# A nanobody against a helix-and-loop site on a restriction enzyme domain

A surface that mixes aromatic rings, charged side chains and exposed backbone poses a difficult chemical problem: a partner must cover the nonpolar parts while giving buried polar groups a substitute for water. Such a surface, built from helices and loops, was the site on a type I restriction enzyme endonuclease domain-containing protein from Dialister. The binder was a 112-residue nanobody. All structures and binding outcomes here were computed, and none was measured.

Target sequence: MVANPNDIRQEYEELQRLAEAMTKEEKRFSREGFENEDELAVYDILVYKKGLTPGDIKKIKQCAKDITAVIRKKLLEMDHWKEKEQTREDMKYAIRNTLAPDVPESYDWDDVQHLTQRLYEHAYRHY

Starting nanobody: EVQLVESGGGLVQAGGSLRLSCVASGINLSDKFLAWYRQPPGNERDWVATIAVVKRWYADSVKGRFTVSRDNAKNTLYLQMNSLEPEDTATYYCWDFYRKIWGQGTLVTVSS

Backbone model:
């Protein structure tokens, strides 16, 4: 018995749609406008308040990209950065100085300090 | 060598105003994250205000009464303190977040 060519084509198209859906689900960073999972991870940390406007979200996305970039820059500059108090403090300082100017207006100084600590802990665990 | 020197403190009656200055030498204050802290008698230092390039943040206890600012030409950080209360009595310090240095402090005493 030979399968109908139209049935085979329909099955292929359905499998292709499923593969595309799985790929998009696995690549949430691309859907959010990021280049990689590292930027998305920072973004997820930064979006911790409710009621953020689309403009706030835009600022947070750029901030996530900038923070990811500064962390990577510091990793290139500092060998074994976790082993010395000074280089751990330099990482935290770099994160805060990148974060604080660019947060939405609804984020206060306590928010900036809290997020700096969380981003530092993220960098410590993952790099 | 980098130094931060606070001035402008003194005795003032409640409701009064003072303007504190922090002059830097050996470092350019432009584009630096700087803060004012205060240490009430017998207590630890408390955060008062932070200034970045554009953004400013204030402790809840001083919002609307204190204003932090910077004069890049004079390499000076300011704290304008209005509507002073006895609870504002403290030694006031400026702080550089990068070099992690304090000034010597300037005493503000607010009498009732």
């Amino acid at each position: 018995m030979v399968a109908n060519p139209n049935d085979i084509r329909q099955e292929y198209e359905e499998l292709q749609r499923l593969a595309e859906a799985m790929t998009k689900e696995e690549k949430r960073f691309s859907r959010e406008g990021f280049e990689n999972e590292d930027e998305l991870a920072v973004y997820d940390i930064l979006v911790y308040k409710k009621g953020l406007t689309p403009g706030d979200i835009k600022k947070i996305k750029q901030c996530a990209k900038d923070i990811t970039a500064v962390i990577r820059k510091k990793l290139l500059e500092m060998d074994h950065w976790k082993e010395k108090e000074q280089t751990r403090e330099d990482m935290k300082y770099a994160i805060r100085n990148t974060l604080a100017p660019d947060v939405p207006e609804s984020y206060d100084w306590d928010d900036v300090q809290h997020l700096t600590q969380r981003l530092y802990e993220h960098a410590y665990r993952h790099y | 060598e980098v130094q931060l020197v606070e001035s402008g403190g003194g005795l003032v009656q409640a409701g009064g105003s003072l303007r504190l200055s922090c002059v830097a030498s050996g470092i350019n204050l432009s584009d630096k994250f700087l803060a004012w802290y205060r240490q009430p008698p017998g207590n630890e230092r408390d955060w008062v205000a932070t200034i970045a390039v554009v953004k400013r943040w204030y402790a809840d206890s001083v919002k609307g009464r204190f204003t932090v600012s910077r004069d890049n030409a004079k390499n000076t950080l300011y704290l304008q303190m209005n509507s002073l209360e006895p609870e504002d009595t403290a030694t006031y310090y400026c702080w550089d977040f990068y070099r992690k240095i304090w000034g010597q402090g300037t005493l503000v005493t607010v009498s009732s």

Residues are numbered sequentially along each chain, without an antibody numbering scheme. Each round made its swaps in the running best, initially the starting nanobody, and was compared with it.

## 1. T50F

The swap T50F, in CDR2, weakened the modelled interaction and was dropped. The binder's Thr50 had rested against the target's Trp109, but with phenylalanine there the complex could not be placed reliably. Although two aromatic rings can associate well, a space suited to threonine probably could not accommodate a phenyl group.

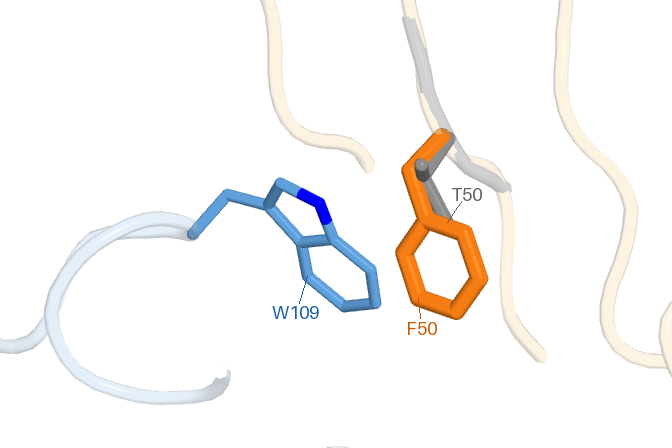
T50F beside target Trp109, overlaid on the earlier pose, with the old side chain gray, the new one orange and the target's residues blue. Each close-up shows one of several predicted models, with close polar atoms joined by dashes; only those that persist from model to model count as bonds in the text.

## 2. K55N/F97Q

K55N/F97Q was predicted to destabilize the complex and was not kept. In CDR2, Lys55 had hydrogen-bonded to the backbone of the target's Val103; in CDR3, Phe97 had lain against the target's Tyr93, Arg96 and Trp109. The variant had no dependable binding geometry. Asparagine shortened the reach and glutamine removed a ring, and either might have been responsible.

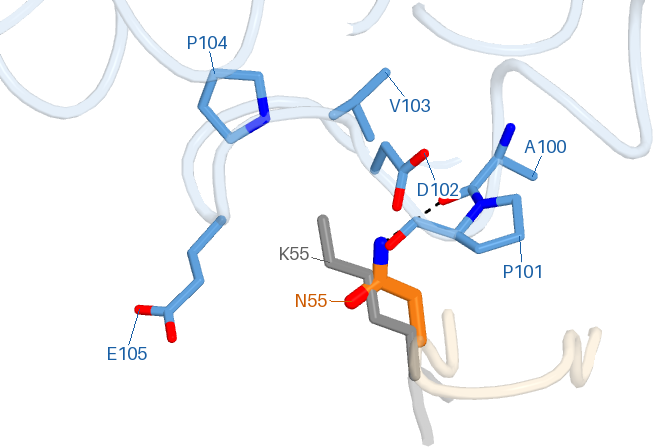
K55N beside the target segment from Ala100 to Glu105.

## 3. K55Y/Y98V

With K55Y/Y98V the modelled interaction became weaker, so the starting nanobody remained the running best. The swaps replaced the lysine that bonded to target Val103 and the CDR3 tyrosine that touched target Tyr93. No trustworthy arrangement emerged, and the loss of a flexible, charged donor could not be separated from the loss of a ring.

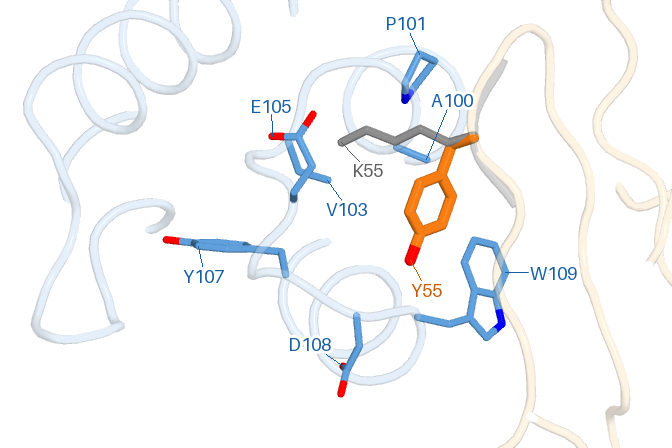
K55Y overlaid on the earlier pose, near target Ala100, Pro101, Val103 and Trp109.

## 4. K55R

K55R strengthened the modelled interaction and became the running best. Lysine had bonded only to the backbone of target Val103. Arginine kept that bond, added one to the backbone of Pro104, and lay against Pro101 and Val103. Its flat guanidinium group can donate hydrogen bonds in several directions, which plausibly suited a loop with accessible carbonyl oxygens.

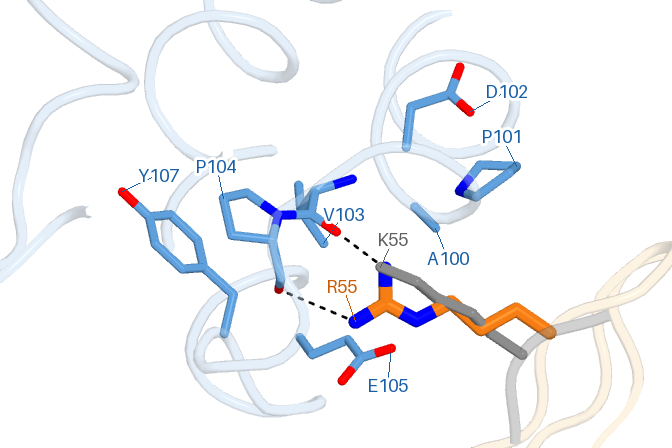
K55R at the target loop containing Pro101, Val103 and Pro104.

## 5. T50V/F97Y

The pair T50V/F97Y was predicted to stabilize the complex, and both swaps were carried forward. Valine, close to threonine in shape but nonpolar, preserved the contact with target Trp109. The binder's Phe97 had by now touched only Trp109, whereas Tyr97 also hydrogen-bonded to it and reached target Tyr93. Elsewhere, the binder's framework Trp47 gained contact and a hydrogen bond with target Asp110. A better fit around Trp109 seemed likely, though neither swap could be credited alone.

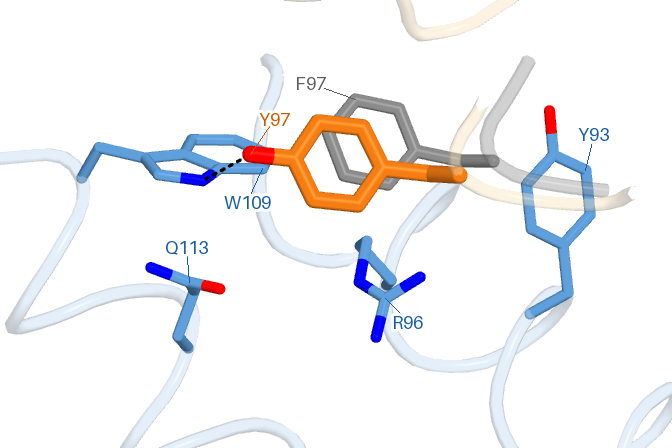
F97Y among target Tyr93, Arg96, Trp109 and Gln113.

## 6. V50F/Y98H

V50F/Y98H made the modelled interaction much weaker and was discarded. The binder's Val50 had met target Trp109 and its Tyr98 had met target Tyr93, but the variant's position on the target was uncertain. Round 1 made crowding by phenylalanine a reasonable suspect, although the histidine may have contributed.

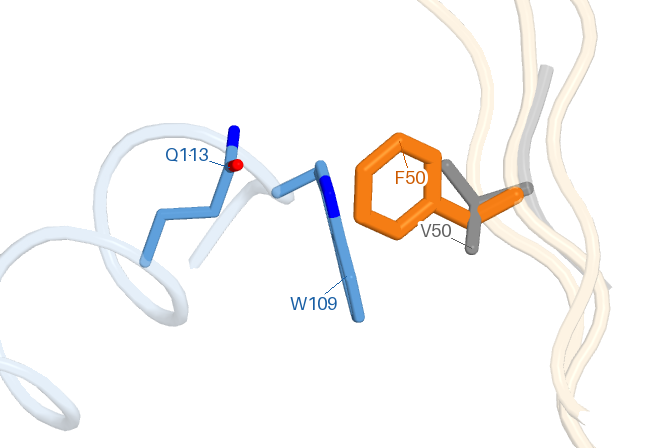
V50F overlaid on the earlier pose, beside target Trp109 and Gln113.

## 7. Y97F/K100A

Predicted stability fell with Y97F/K100A, and neither CDR3 swap was kept. Phenylalanine touched the target's Trp109 and Arg96 but lost the hydrogen bond to Trp109 and the contact with Tyr93. Alanine, replacing the binder's Lys100, gave up a salt bridge to target Glu89 and made no lasting contact. Either lost polar interaction could have explained the decline.

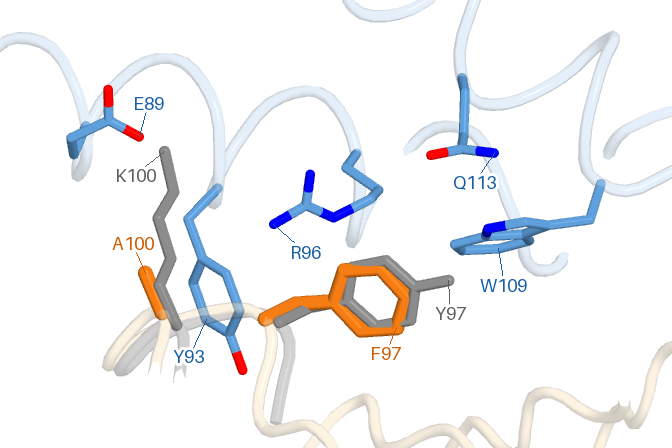
Y97F/K100A with target Glu89, Tyr93, Arg96 and Trp109.

## 8. F33Y

F33Y, in CDR1, left the modelled interaction essentially unchanged, and the running best kept its phenylalanine. Both rings lay against the target's Asn97, Ala100 and Trp109. The added hydroxyl apparently had room but found no hydrogen-bonding partner on the target.

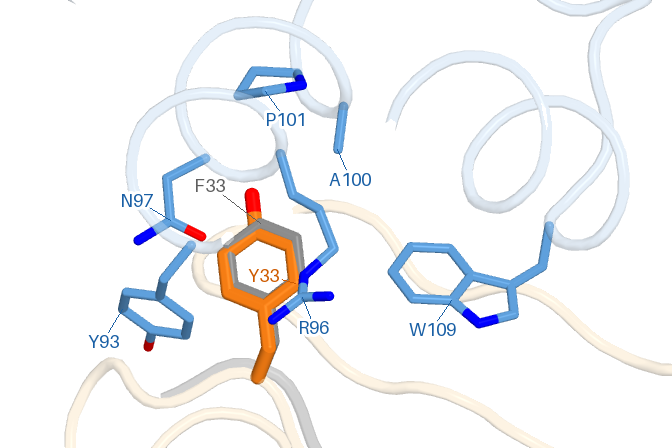
F33Y near target Asn97, Ala100 and Trp109.

## 9. L29I/V53P

The modelled interaction grew stronger with L29I/V53P, which became the running best. Neither position 29 in CDR1 nor position 53 in CDR2 touched the target consistently, before or after, so contacts did not explain the gain. Proline and the β-branched isoleucine both restrict backbone motion and might have steadied the binder's loops, but this was conjecture.

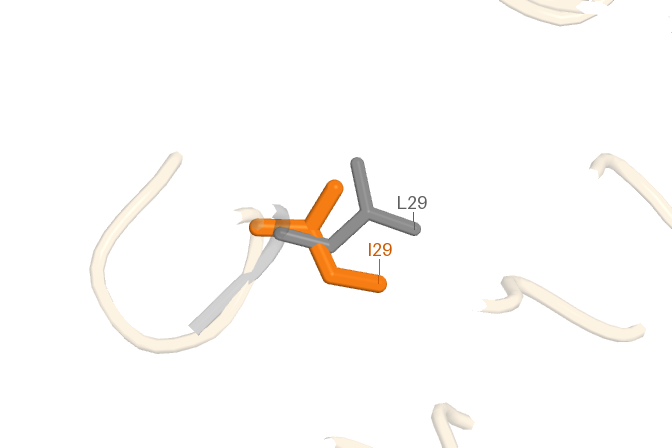
L29I, with no target residue close enough to be drawn.

## 10. V54T/Y98R

V54T/Y98R had no appreciable effect on predicted stability and was not adopted. In CDR2, threonine merely grazed target Pro101, as valine had. Arginine at binder position 98 maintained the contact with target Tyr93 and added a salt bridge to Asp90. Exposed ion pairs often gain little over hydration, which may be why the new one brought no evident benefit.

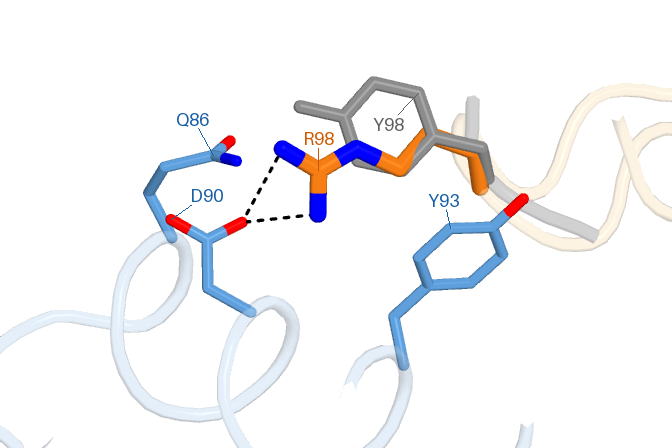
Y98R with target Gln86, Asp90 and Tyr93.

## 11. V50L

V50L was predicted to destabilize the complex severely, and valine stayed. Val50 had fitted against target Trp109, whereas the leucine variant could not be positioned with any certainty. Leucine is just one carbon larger but branches farther from the backbone. Together with round 1, this suggested a tight space suited to a small, β-branched side chain.

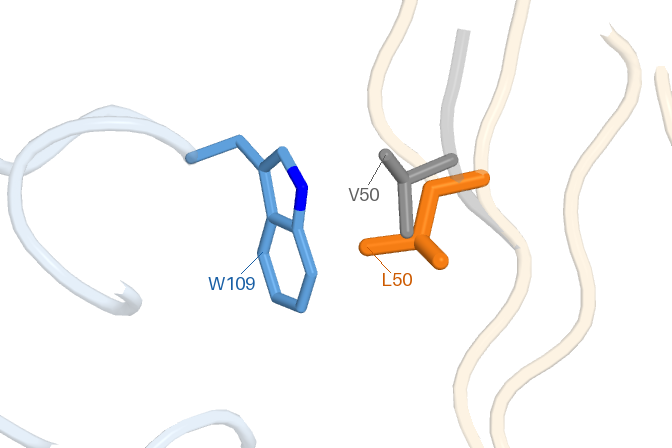
V50L beside target Trp109.

## 12. F33T/Y98F

A large drop in predicted stability followed F33T/Y98F, which was set aside. The binder's Phe33 had spanned the target's Arg96, Asn97, Ala100 and Trp109; threonine reached only Trp109. Phenylalanine at position 98 still touched target Tyr93. The shrunken contact at position 33 was the likelier cause, although the swaps were not tested separately.

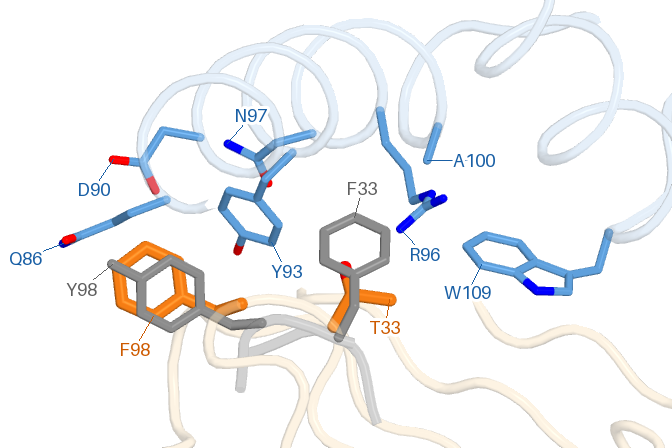
F33T/Y98F with target Tyr93, Arg96, Asn97, Ala100 and Trp109.

## 13. F33W/Y98F

F33W/Y98F weakened the modelled interaction and was also dropped. Tryptophan kept the contacts with target Asn97, Ala100 and Trp109, hydrogen-bonded to Asn97 and reached Pro101, but lost Arg96. The binder's Phe98 again met target Tyr93. Since round 12 shared Y98F, a large ring at position 33 appeared less costly than threonine. The remaining deficit could have come from the indole's bulk or from the hydroxyl missing at position 98.

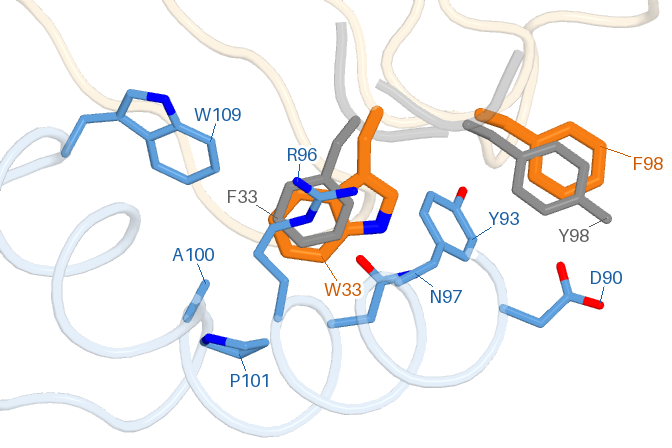
F33W/Y98F with target Tyr93, Arg96, Asn97, Pro101 and Trp109.

## 14. V50I/W57V

Under V50I/W57V the modelled interaction weakened sharply, leaving the running best as it was. Both CDR2 residues had bordered target Trp109, and the binder's Trp57 had also covered Ala100 and Asp108. The variant had no well-defined placement. Removing the broad indole probably cost much nonpolar contact, but isoleucine may also have crowded position 50.

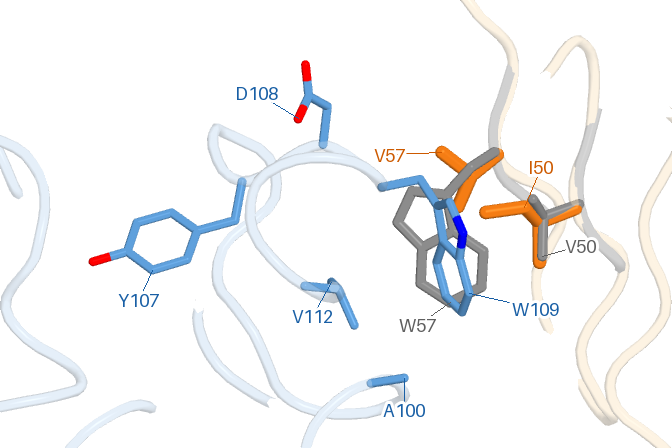
V50I/W57V overlaid on the earlier pose, near target Ala100, Asp108 and Trp109.

## 15. F33Y/Y98Q

F33Y/Y98Q was predicted to stabilize the complex and took over as the running best. Tyr33 covered the same target residues as phenylalanine: Arg96, Asn97, Ala100 and Trp109. The binder's Gln98 stayed against target Tyr93 and added a hydrogen bond to it through its own backbone, perhaps because the CDR3 loop settled differently. The neutral result of F33Y in round 8 pointed toward glutamine as the source of the gain, but that test preceded L29I/V53P and did not settle the matter.

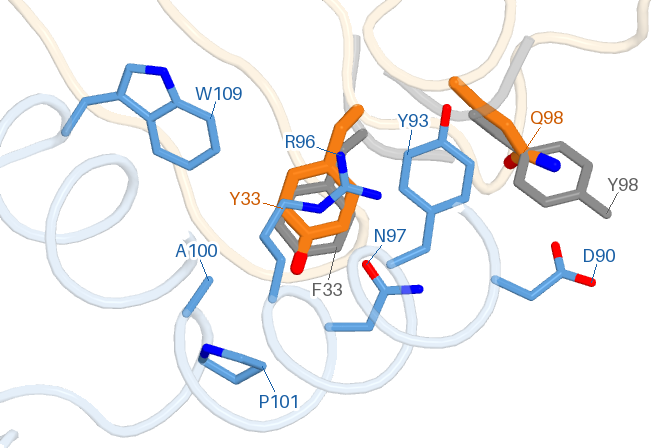
F33Y/Y98Q with target Tyr93, Arg96, Asn97, Ala100 and Trp109.

## 16. Y33V/Q98I

Y33V/Q98I greatly reduced predicted stability and was not retained. It removed the ring lying across target Arg96, Asn97, Ala100 and Trp109, along with the glutamine beside Tyr93, and no reliable complex was obtained. Valine was probably too small for that patch, as threonine had seemed to be, though isoleucine could also have disturbed CDR3.

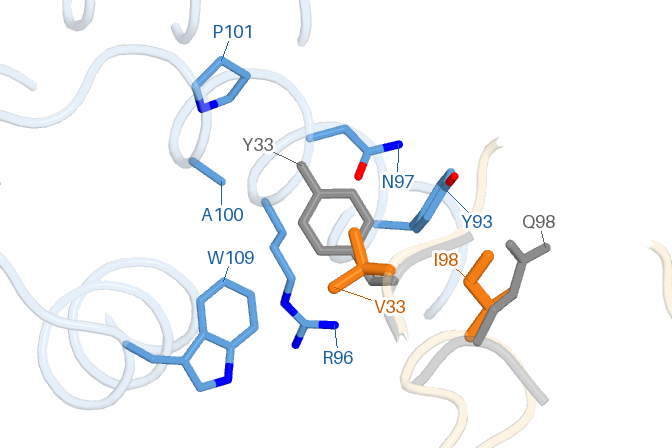
Y33V/Q98I near target Tyr93, Arg96, Asn97, Ala100 and Trp109.

## 17. R55V

The modelled interaction was far weaker with R55V, so arginine remained. In the running best, Arg55 lay against target Pro101 and hydrogen-bonded to the backbone of Ala100, Pro101 and Val103. The valine variant's binding mode was unresolved. A short hydrocarbon side chain cannot donate such bonds, which likely left the target loop without an anchor.

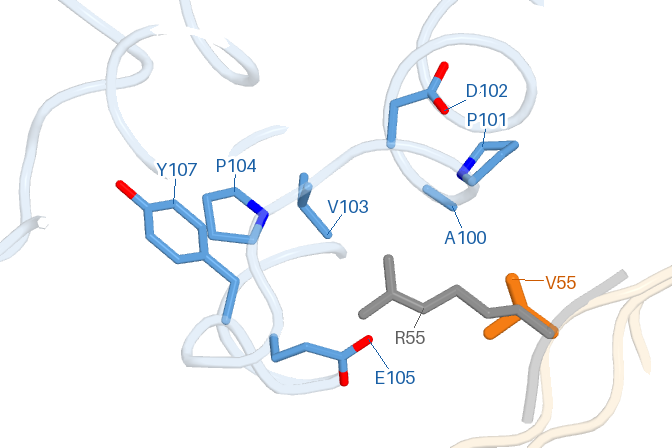
R55V overlaid on the earlier pose, beside the target segment from Ala100 to Glu105.

## 18. Y33P/R55K

Y33P/R55K was predicted to destabilize the complex heavily and was discarded. Proline removed the ring that met target Arg96, Asn97, Ala100 and Trp109, while lysine kept the charge but not the guanidinium group that had bonded to the target's backbone. The complex could not be modelled convincingly. Round 4 had already favored arginine over lysine, and proline probably added to the cost.

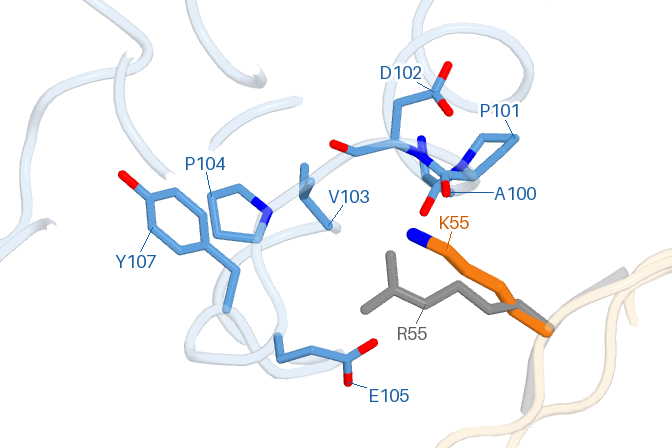
R55K overlaid on the earlier pose, near target Ala100, Pro101 and Val103.

## The resulting design

The best design overall came from round 15 and carried L29I/F33Y/T50V/V53P/K55R/F97Y/Y98Q. Its modelled interaction was far stronger than that of the starting nanobody, and its interface was predicted with confidence.

Final nanobody: EVQLVESGGGLVQAGGSLRLSCVASGINISDKYLAWYRQPPGNERDWVAVIAPVRRWYADSVKGRFTVSRDNAKNTLYLQMNSLEPEDTATYYCWDYQRKIWGQGTLVTVSS

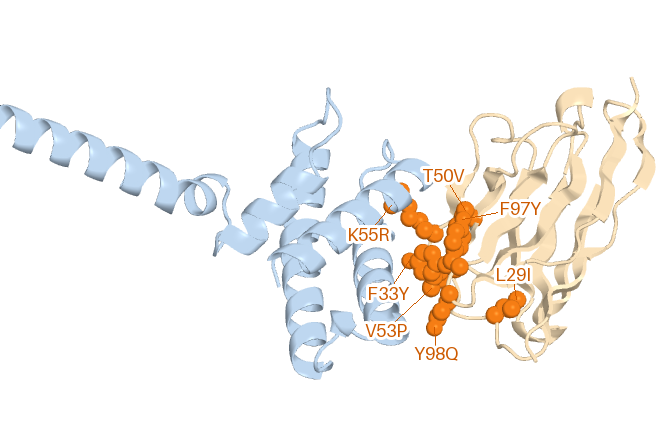
The whole final complex, with the target pale blue, the binder pale orange and the side chains that differ from the start as orange spheres.

## What the target wanted from a binder

The predictions favored enclosing the target's Trp109 with binder residues Tyr33, Trp47, Val50, Trp57 and Tyr97. Position 50 suited a small, β-branched residue, and position 33 a phenylalanine or tyrosine ring reaching across to target Arg96, Asn97 and Ala100. The broad indole of Trp57 appeared worth keeping, although it was never changed alone.

Around this core, the predictions favored polar anchors. The clearest was Arg55, donating hydrogen bonds to the target's backbone at Ala100, Pro101 and Val103. The binder's Trp47 bonded to target Asp110, Tyr97 to Trp109, and the backbones of Tyr97 and Gln98 to Tyr93, while Lys100 paired with Glu89. Support for Tyr97, Gln98 and Lys100 came from paired swaps, as did that for Ile29 and Pro53 away from the contact surface.

The predictions argued against leucine or phenylalanine at position 50, against giving up arginine at 55 and, less directly, against small side chains at 33 or 57. An added salt bridge or hydrogen bond did not by itself ensure a stronger modelled interaction.